Biochemist: Which surface does our nanobody cover on this bacterial pyridoxamine 5'-phosphate oxidase family protein?

The target sequence: MSLGENVGKIWKLMRDHPTCMMVSRDENGVMRARPMHAIVEEGASELWFYTRLSSGKSDEIGSDGEVCLCFASISETEFVSISGMATLVTDQARIAKNWNTFVDAWFPEGPEGGDAAMIRVEPDHGEYWDGDSSAILAALKMTLASHRDETPDLGENMKVTF

The starting nanobody: EVQLQASGGGLVRPGGSLRLSCAASGFTVSSYVMMWVRQAPGKGLEWVSAISEGSDRTSYADSVKGRFTISRDNAKNTLYLQMNSLKPEDTAVYYCAKALDPDNPLAIFYWGQGTQVTVSS

Predicted complex (target, then binder):
Amino acid sequence: MSLGENVGKIWKLMRDHPTCMMVSRDENGVMRARPMHAIVEEGASELWFYTRLSSGKSDEIGSDGEVCLCFASISETEFVSISGMATLVTDQARIAKNWNTFVDAWFPEGPEGGDAAMIRVEPDHGEYWDGDSSAILAALKMTLASHRDETPDLGENMKVTF
Amino acid sequence: EVQLQASGGGLVRPGGSLRLSCAASGFTVSSYVMMWVRQAPGKGLEWVSAISEGSDRTSYADSVKGRFTISRDNAKNTLYLQMNSLKPEDTAVYYCAKALDPDNPLAIFYWGQGTQVTVSS
Repeated sequence: MSLGENVGKIWKLMRDHPTCMMVSRDENGVMRARPMHAIVEEGASELWFYTRLSSGKSDEIGSDGEVCLCFASISETEFVSISGMATLVTDQARIAKNWNTFVDAWFPEGPEGGDAAMIRVEPDHGEYWDGDSSAILAALKMTLASHRDETPDLGENMKVTF
Repeated sequence: EVQLQASGGGLVRPGGSLRLSCAASGFTVSSYVMMWVRQAPGKGLEWVSAISEGSDRTSYADSVKGRFTISRDNAKNTLYLQMNSLKPEDTAVYYCAKALDPDNPLAIFYWGQGTQVTVSS
């Protein structure tokens, strides 16, 4: 699989499972994580998230902006780890771009009310795991591995640089 | 333990009405964006309606706008969906859902069994 196909695959996995844990180091050096919903557009080179300014996310992300995004689908045995840089964005045009009635429910004062913001994540490195589509087959492979002291082939694992 | 239990479904004729209830425990309903979602036979989950924390703002899918009303009773820690002018295409299992994180849009779950709504002649 070419580098372009591996990068395309990781973006597709994130689009298929856009809820992730965003892991960050806060201003006090403490690792923190929270669930977030990624906006992952086809052809994009960055990820976007809505957030509330009142939540204090800038304090939880810390001054260096380093984050790890962890996407998981247990039922599909698909996982993604993205390392990158997070930036808080308050530009009204960007906030409005993905605004819909579903997003609106989180912002009582609307998109221009002063509490809506976005986080842009620029990926640096990524890794994905794309396991077998059959849960029965995956369970059998793991059982055999534990009895034979061998690592089973449970699917595909790839690292990428963006 | 966080629990959400939807109830109040049933069989109704086209044009009829139903009121769904969602009893919540383990958290305060008014502290989170709350939603109704549904799954029709052979289809994926569809967002139906949402209500903001504090109950100032409600949202509806185009397919139900003007016919459905979301509300909550904070004293009973209960979410409601009033469904009027029901159509056969409203036939689905209805679930109530809670935001995973009140500060991060679109991160939601649903819990428990849903309640079946069947609209049929």

Structural biologist: It covers the target's helix from Phe102 to Trp106, the flanking loops, and strand residues including Pro35, His37 and Arg52. Every structure and outcome here is computed, and none comes from an experiment. Nanobody numbering is sequential along the chain.

Biochemist: Each mutant is compared with the best binder so far, the parent sequence. What do p.Met35Trp and p.Leu106Gln do?

Structural biologist: They are predicted to weaken binding greatly. The binder's Met35 and Leu106 both rest against target Phe102 and Trp106, and the mutant cannot be placed reliably. Added bulk or polarity may disrupt this aromatic patch.

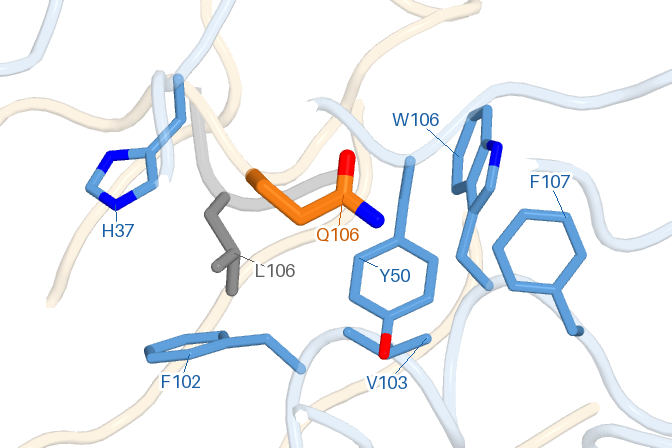
Substitution p.Leu106Gln, with the old side chain gray, the new one orange, and target residues including His37, Phe102 and Trp106 blue. These views use one predicted model apiece and draw its polar contacts as dashes; the description keeps to bonds found in a majority of the models.

Biochemist: What about p.Val33Pro, p.Glu53Phe and p.Asn104Ser?

Structural biologist: This trio is predicted to strengthen binding and becomes the parent sequence. Binder Pro33 keeps valine's contacts with target Ala105 and Trp106. In CDR2, Phe53 trades a salt bridge to target Arg52 for packing against that arginine, Trp106 and Pro108. In CDR3, Ser104 still hydrogen-bonds to the target's Pro35 backbone, but bonds to Lys57 instead of Thr51. No single substitution can take the credit.

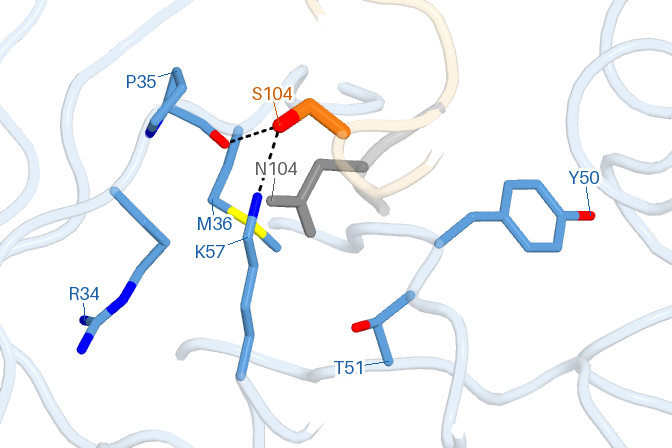
Substitution p.Asn104Ser beside target Pro35, Thr51 and Lys57.

Biochemist: And p.Pro33Tyr, p.Ser55Met and p.Leu106Tyr?

Structural biologist: Predicted binding weakens sharply, and no dependable pose emerges. Binder Pro33 and Leu106 sit against the target helix, where tyrosines may not fit, while binder Ser55 only grazes target Pro108.

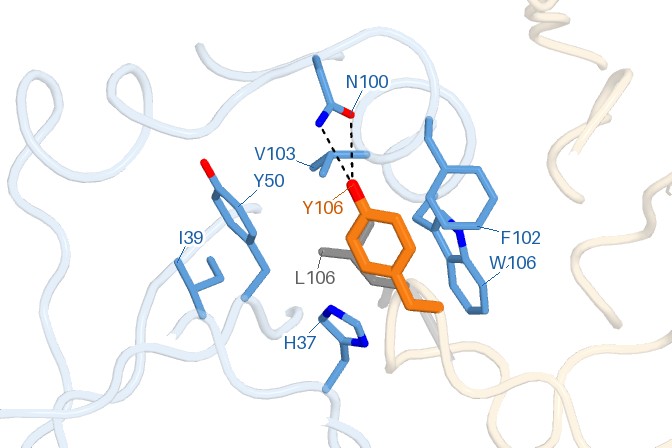
Substitution p.Leu106Tyr among target His37, Phe102 and Trp106.

Biochemist: How do p.Arg57Phe, p.Pro105Phe and p.Ala107Phe fare?

Structural biologist: They are predicted to weaken binding severely, leaving no trustworthy model. In the parent sequence, Arg57 pairs with target Asp104, and Pro105 nestles against target Tyr50, Thr51, Trp106 and Phe107. Binder Ala107 makes only faint contact, but two new rings could overcrowd CDR3.

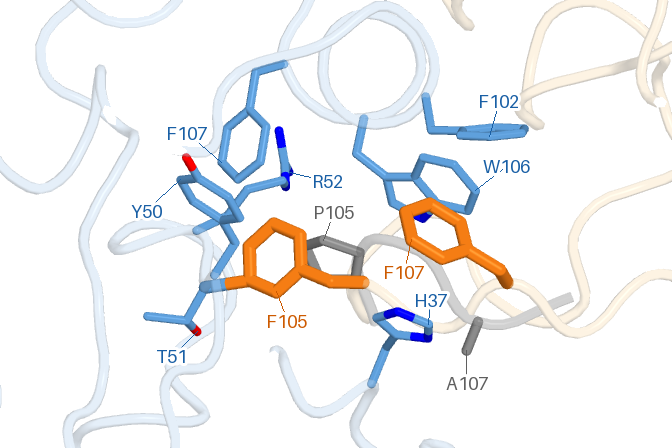
Substitutions p.Pro105Phe and p.Ala107Phe near target His37, Tyr50 and Trp106.

Biochemist: What happens with p.Ser104Ile?

Structural biologist: Predicted binding is essentially unchanged, so serine stays. Isoleucine replaces hydrogen bonds to target Pro35 and Lys57 with packing against both, suggesting that those bonds are replaceable.

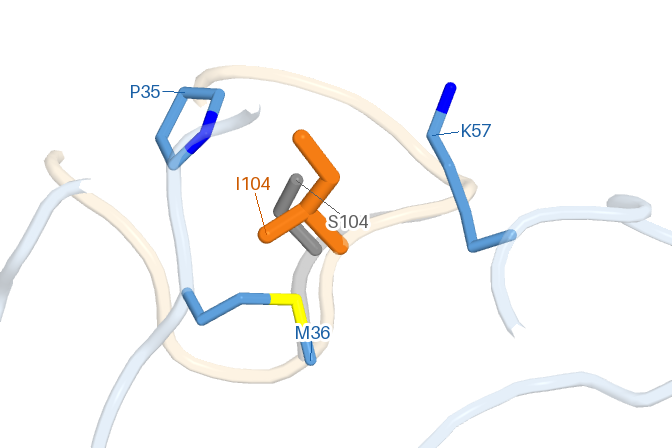
Substitution p.Ser104Ile beside target Pro35, Met36 and Lys57.

Biochemist: And p.Arg57Phe alone?

Structural biologist: Binding is predicted to hold steady, and arginine remains. Phenylalanine loses the salt bridge but lies against target Asp104 and Pro108. That points to the CDR3 substitutions as the likelier problem in the triple-phenylalanine mutant.

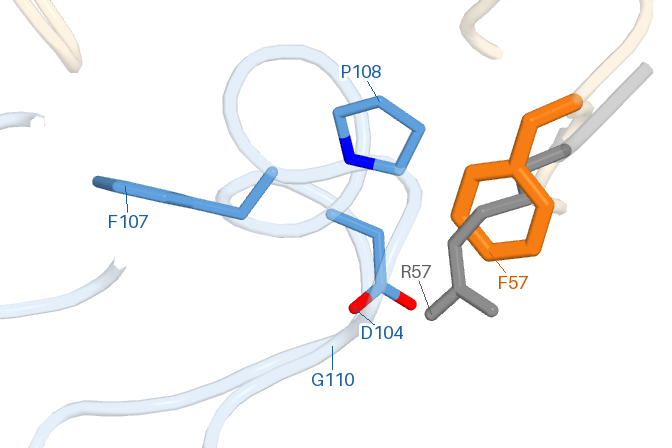
Substitution p.Arg57Phe near target Asp104 and Pro108.

Biochemist: What does p.Phe53Ile do?

Structural biologist: It is predicted to weaken binding. Phenylalanine contacts target Arg52, Trp106 and Pro108, whereas isoleucine hardly reaches them. A broad, flat ring probably matters more than hydrophobicity alone.

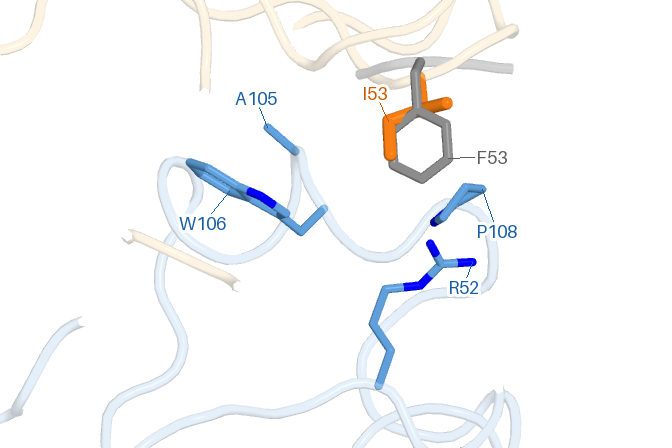
Substitution p.Phe53Ile with target Arg52, Trp106 and Pro108.

Biochemist: How about p.Ser55Thr with p.Ile108Gly?

Structural biologist: The pair is predicted to strengthen binding, and both carry forward. Where serine only brushes target Pro108, binder Thr55 packs against it and hydrogen-bonds to its backbone. Binder position 108 has no persistent target contact either way, but nearby Pro102 gains a backbone hydrogen bond to target Arg52, and binder Ala107 settles against target Pro35 and Met36. Glycine may let CDR3 adjust, so either substitution could contribute.

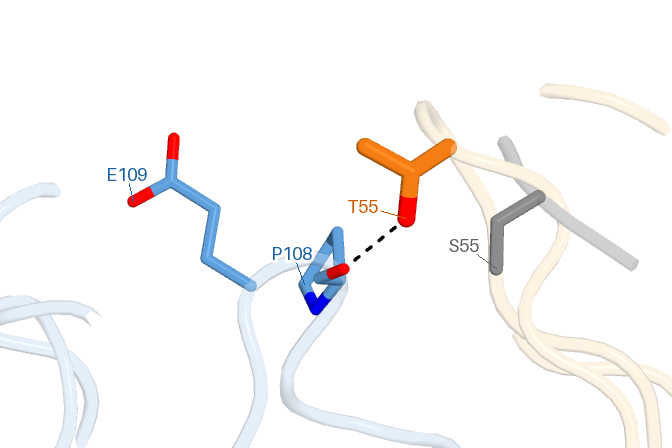
Substitution p.Ser55Thr beside target Pro108 and Glu109.

Biochemist: And p.Pro102Phe?

Structural biologist: Binding is expected to weaken. The backbone hydrogen bond to target Arg52 disappears, the ring finds little contact, and binder Asp101 and Asp103 lose touch with target Lys57. Proline's rigidity may hold this loop in shape.

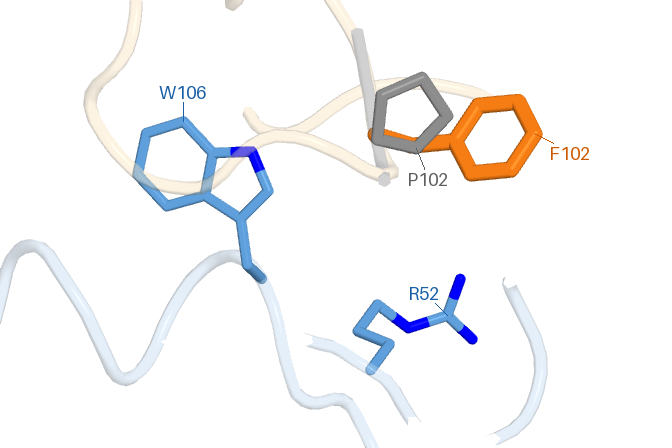
Substitution p.Pro102Phe near target Arg52 and Trp106.

Biochemist: What comes of p.Ser52Lys?

Structural biologist: This one is predicted to weaken binding. Serine simply rests on target Ala105. Lysine reaches further and forms a salt bridge with target Asp104, but binder Arg57 loses its own bridge there, and binder Thr55 loses its hydrogen bond. The newcomer seems to compete with its neighbors.

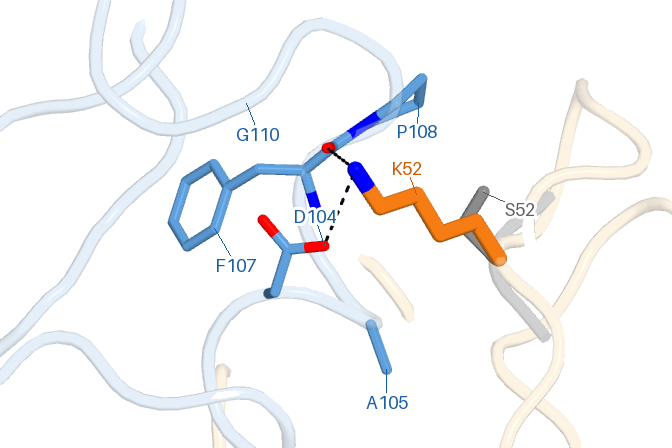
Substitution p.Ser52Lys among target Asp104, Ala105 and Pro108.

Biochemist: What about p.Ser59Gly?

Structural biologist: It is predicted to strengthen binding and joins the parent sequence. Serine touches target Thr101 and hydrogen-bonds to its backbone, while glycine scarcely meets it. The contacts don't explain this gain.

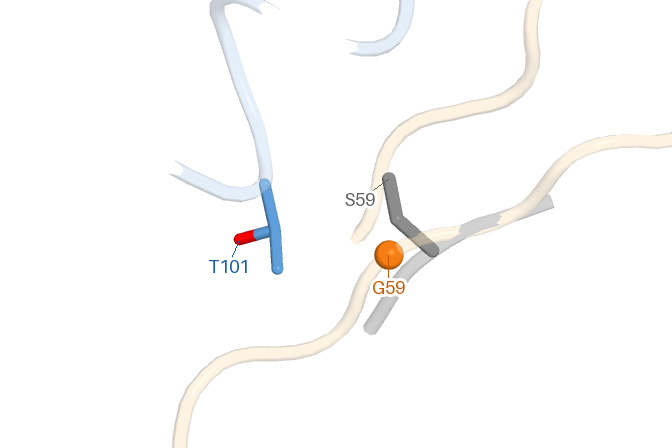
Substitution p.Ser59Gly beside target Thr101.

Biochemist: And p.Ile51Leu, p.Gly59Ile and p.Pro102Phe together?

Structural biologist: Modelled binding weakens greatly. Binder position 51 loses its faint contact with target Ala105, while binder Ile59 presses on target Thr101 and Ala105. Hydrogen bonds from binder positions 55 and 102 vanish. Since p.Pro102Phe is unfavorable alone, it probably accounts for part of the loss.

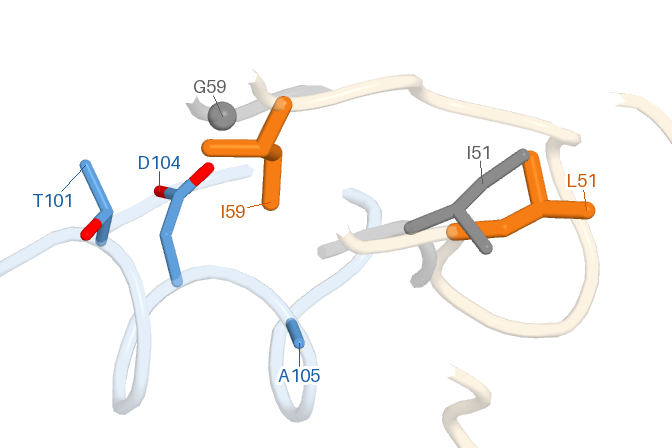
Substitutions p.Gly59Ile and p.Ile51Leu near target Thr101 and Ala105.

Biochemist: How does p.Ser52Trp fare?

Structural biologist: It is predicted to weaken binding sharply. Tryptophan keeps the contact with target Ala105 and adds others with Thr101 and Asp104, including hydrogen bonds to the latter. Yet binder Thr55 loses its bond to target Pro108. As with lysine, bulk here may displace CDR2.

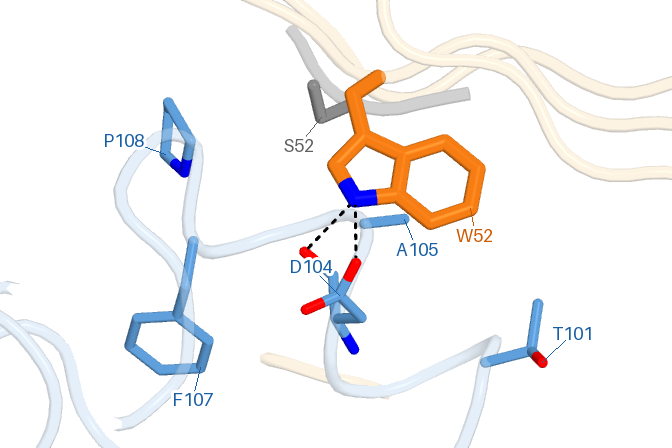
Substitution p.Ser52Trp with target Thr101, Asp104 and Ala105.

Biochemist: What of p.Phe53Asp with p.Arg57His?

Structural biologist: A large weakening of binding is predicted. Aspartate forms a salt bridge with target Arg52 but gives up the ring's packing, and histidine replaces the bridge to target Asp104 with hydrogen bonds. Binder Pro33 and Ser52 leave target Ala105, and binder Thr55 loses its bond. The new polar contacts apparently cannot compensate.

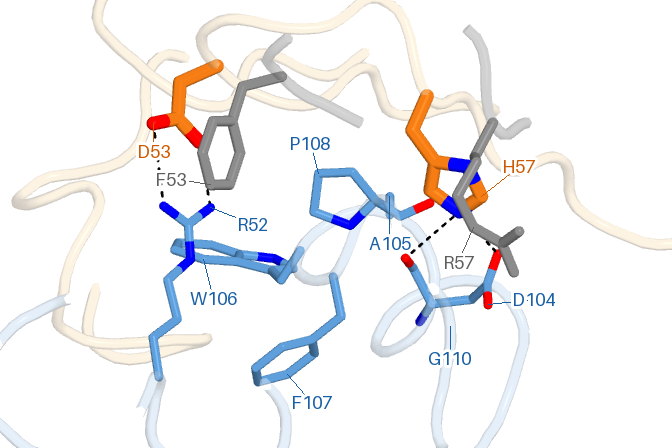
Substitutions p.Arg57His and p.Phe53Asp near target Arg52, Asp104 and Pro108.

Biochemist: And p.Arg57Tyr?

Structural biologist: Binding is predicted to weaken greatly. Tyrosine hydrogen-bonds to target Asp104, but the salt bridge goes, as do this position's contact with target Pro108 and binder Thr55's hydrogen bond. Phenylalanine's tolerance comes in a parent sequence lacking that bond, so either the background or tyrosine's hydroxyl could explain the difference.

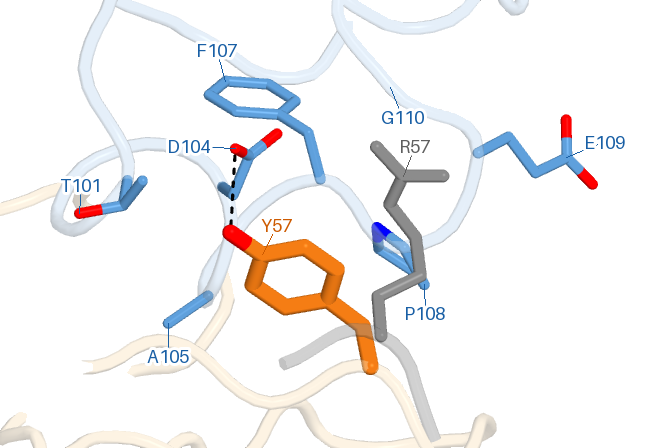
Substitution p.Arg57Tyr beside target Asp104 and Pro108.

Biochemist: What do p.Ser52Tyr, p.Gly59Tyr and p.Asp103Val do?

Structural biologist: They are predicted to weaken binding severely, with no credible placement on the target. Large rings replace small residues facing target Ala105 and Thr101, and valine cannot keep binder Asp103's salt bridge to target Arg52. Crowding and lost charge pairing are both plausible causes.

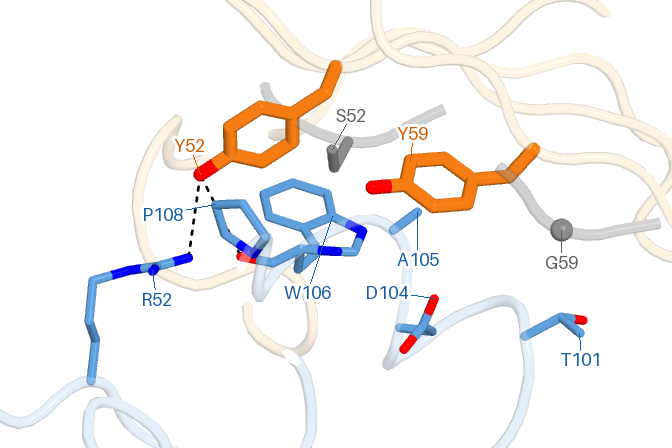
Substitutions p.Ser52Tyr and p.Gly59Tyr near target Thr101 and Ala105.

Biochemist: How about p.Pro33Val, p.Phe53Asp and p.Arg57Tyr?

Structural biologist: Predicted binding weakens steeply. Valine keeps proline's contacts, aspartate trades ring packing for a salt bridge to target Arg52, and tyrosine swaps the bridge to target Asp104 for a hydrogen bond. Binder Thr55 also lets go of target Pro108, suggesting that the damage lies in CDR2.

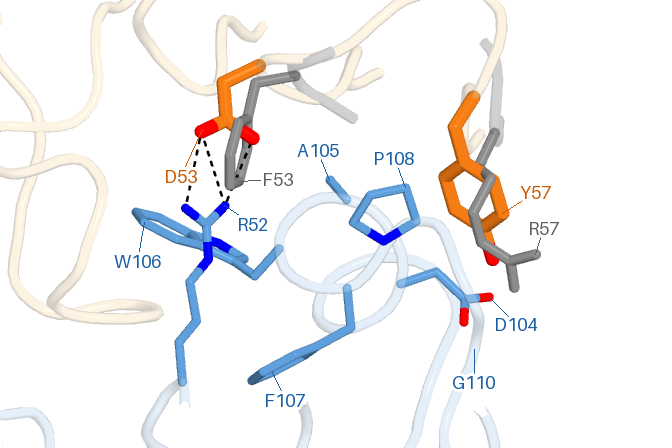
Substitutions p.Arg57Tyr and p.Phe53Asp with target Arg52, Asp104 and Pro108.

Biochemist: Which design comes out best overall?

Structural biologist: The one carrying p.Val33Pro, p.Glu53Phe, p.Ser55Thr, p.Ser59Gly, p.Asn104Ser and p.Ile108Gly. It is predicted to bind far more strongly than the starting nanobody, with a confidently modelled interface.

Its sequence: EVQLQASGGGLVRPGGSLRLSCAASGFTVSSYPMMWVRQAPGKGLEWVSAISFGTDRTGYADSVKGRFTISRDNAKNTLYLQMNSLKPEDTAVYYCAKALDPDSPLAGFYWGQGTQVTVSS

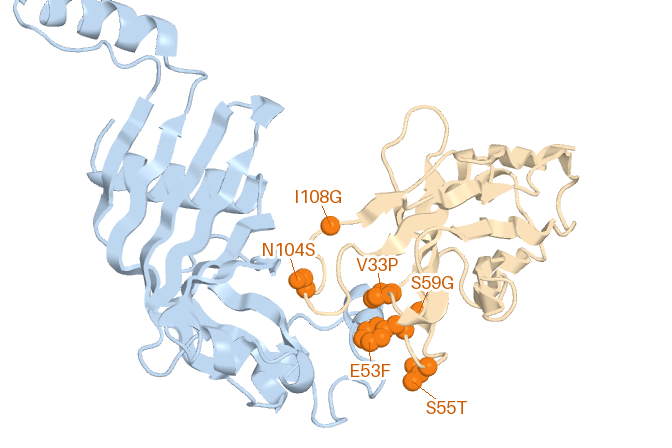
The final complex, with the target pale blue, the binder pale orange, and side chains that differ from the start as orange spheres.

Biochemist: So what does this target want from a binder?

Structural biologist: The predictions favor nonpolar packing around target Trp106, supplied by binder Pro33, Phe53, Ala99, Pro105, Leu106 and Phe109, with binder Met35 and Trp47 covering target Phe102.

In CDR2, they favor an aromatic ring at 53, threonine at 55 bonding to the target's Pro108 backbone, arginine at 57 pairing with target Asp104, and small residues at 52 and 59. In CDR3, they favor keeping Pro102 and Asp103 against target Arg52, while binder position 104 accepts serine or isoleucine.

They argue against bulk at binder position 52, even when it adds contacts, and against losing the ring at 53 or the proline at 102. Large aromatics at binder positions 33, 35, 59 and 105 to 107 also look best avoided, although that evidence comes only from combined substitutions.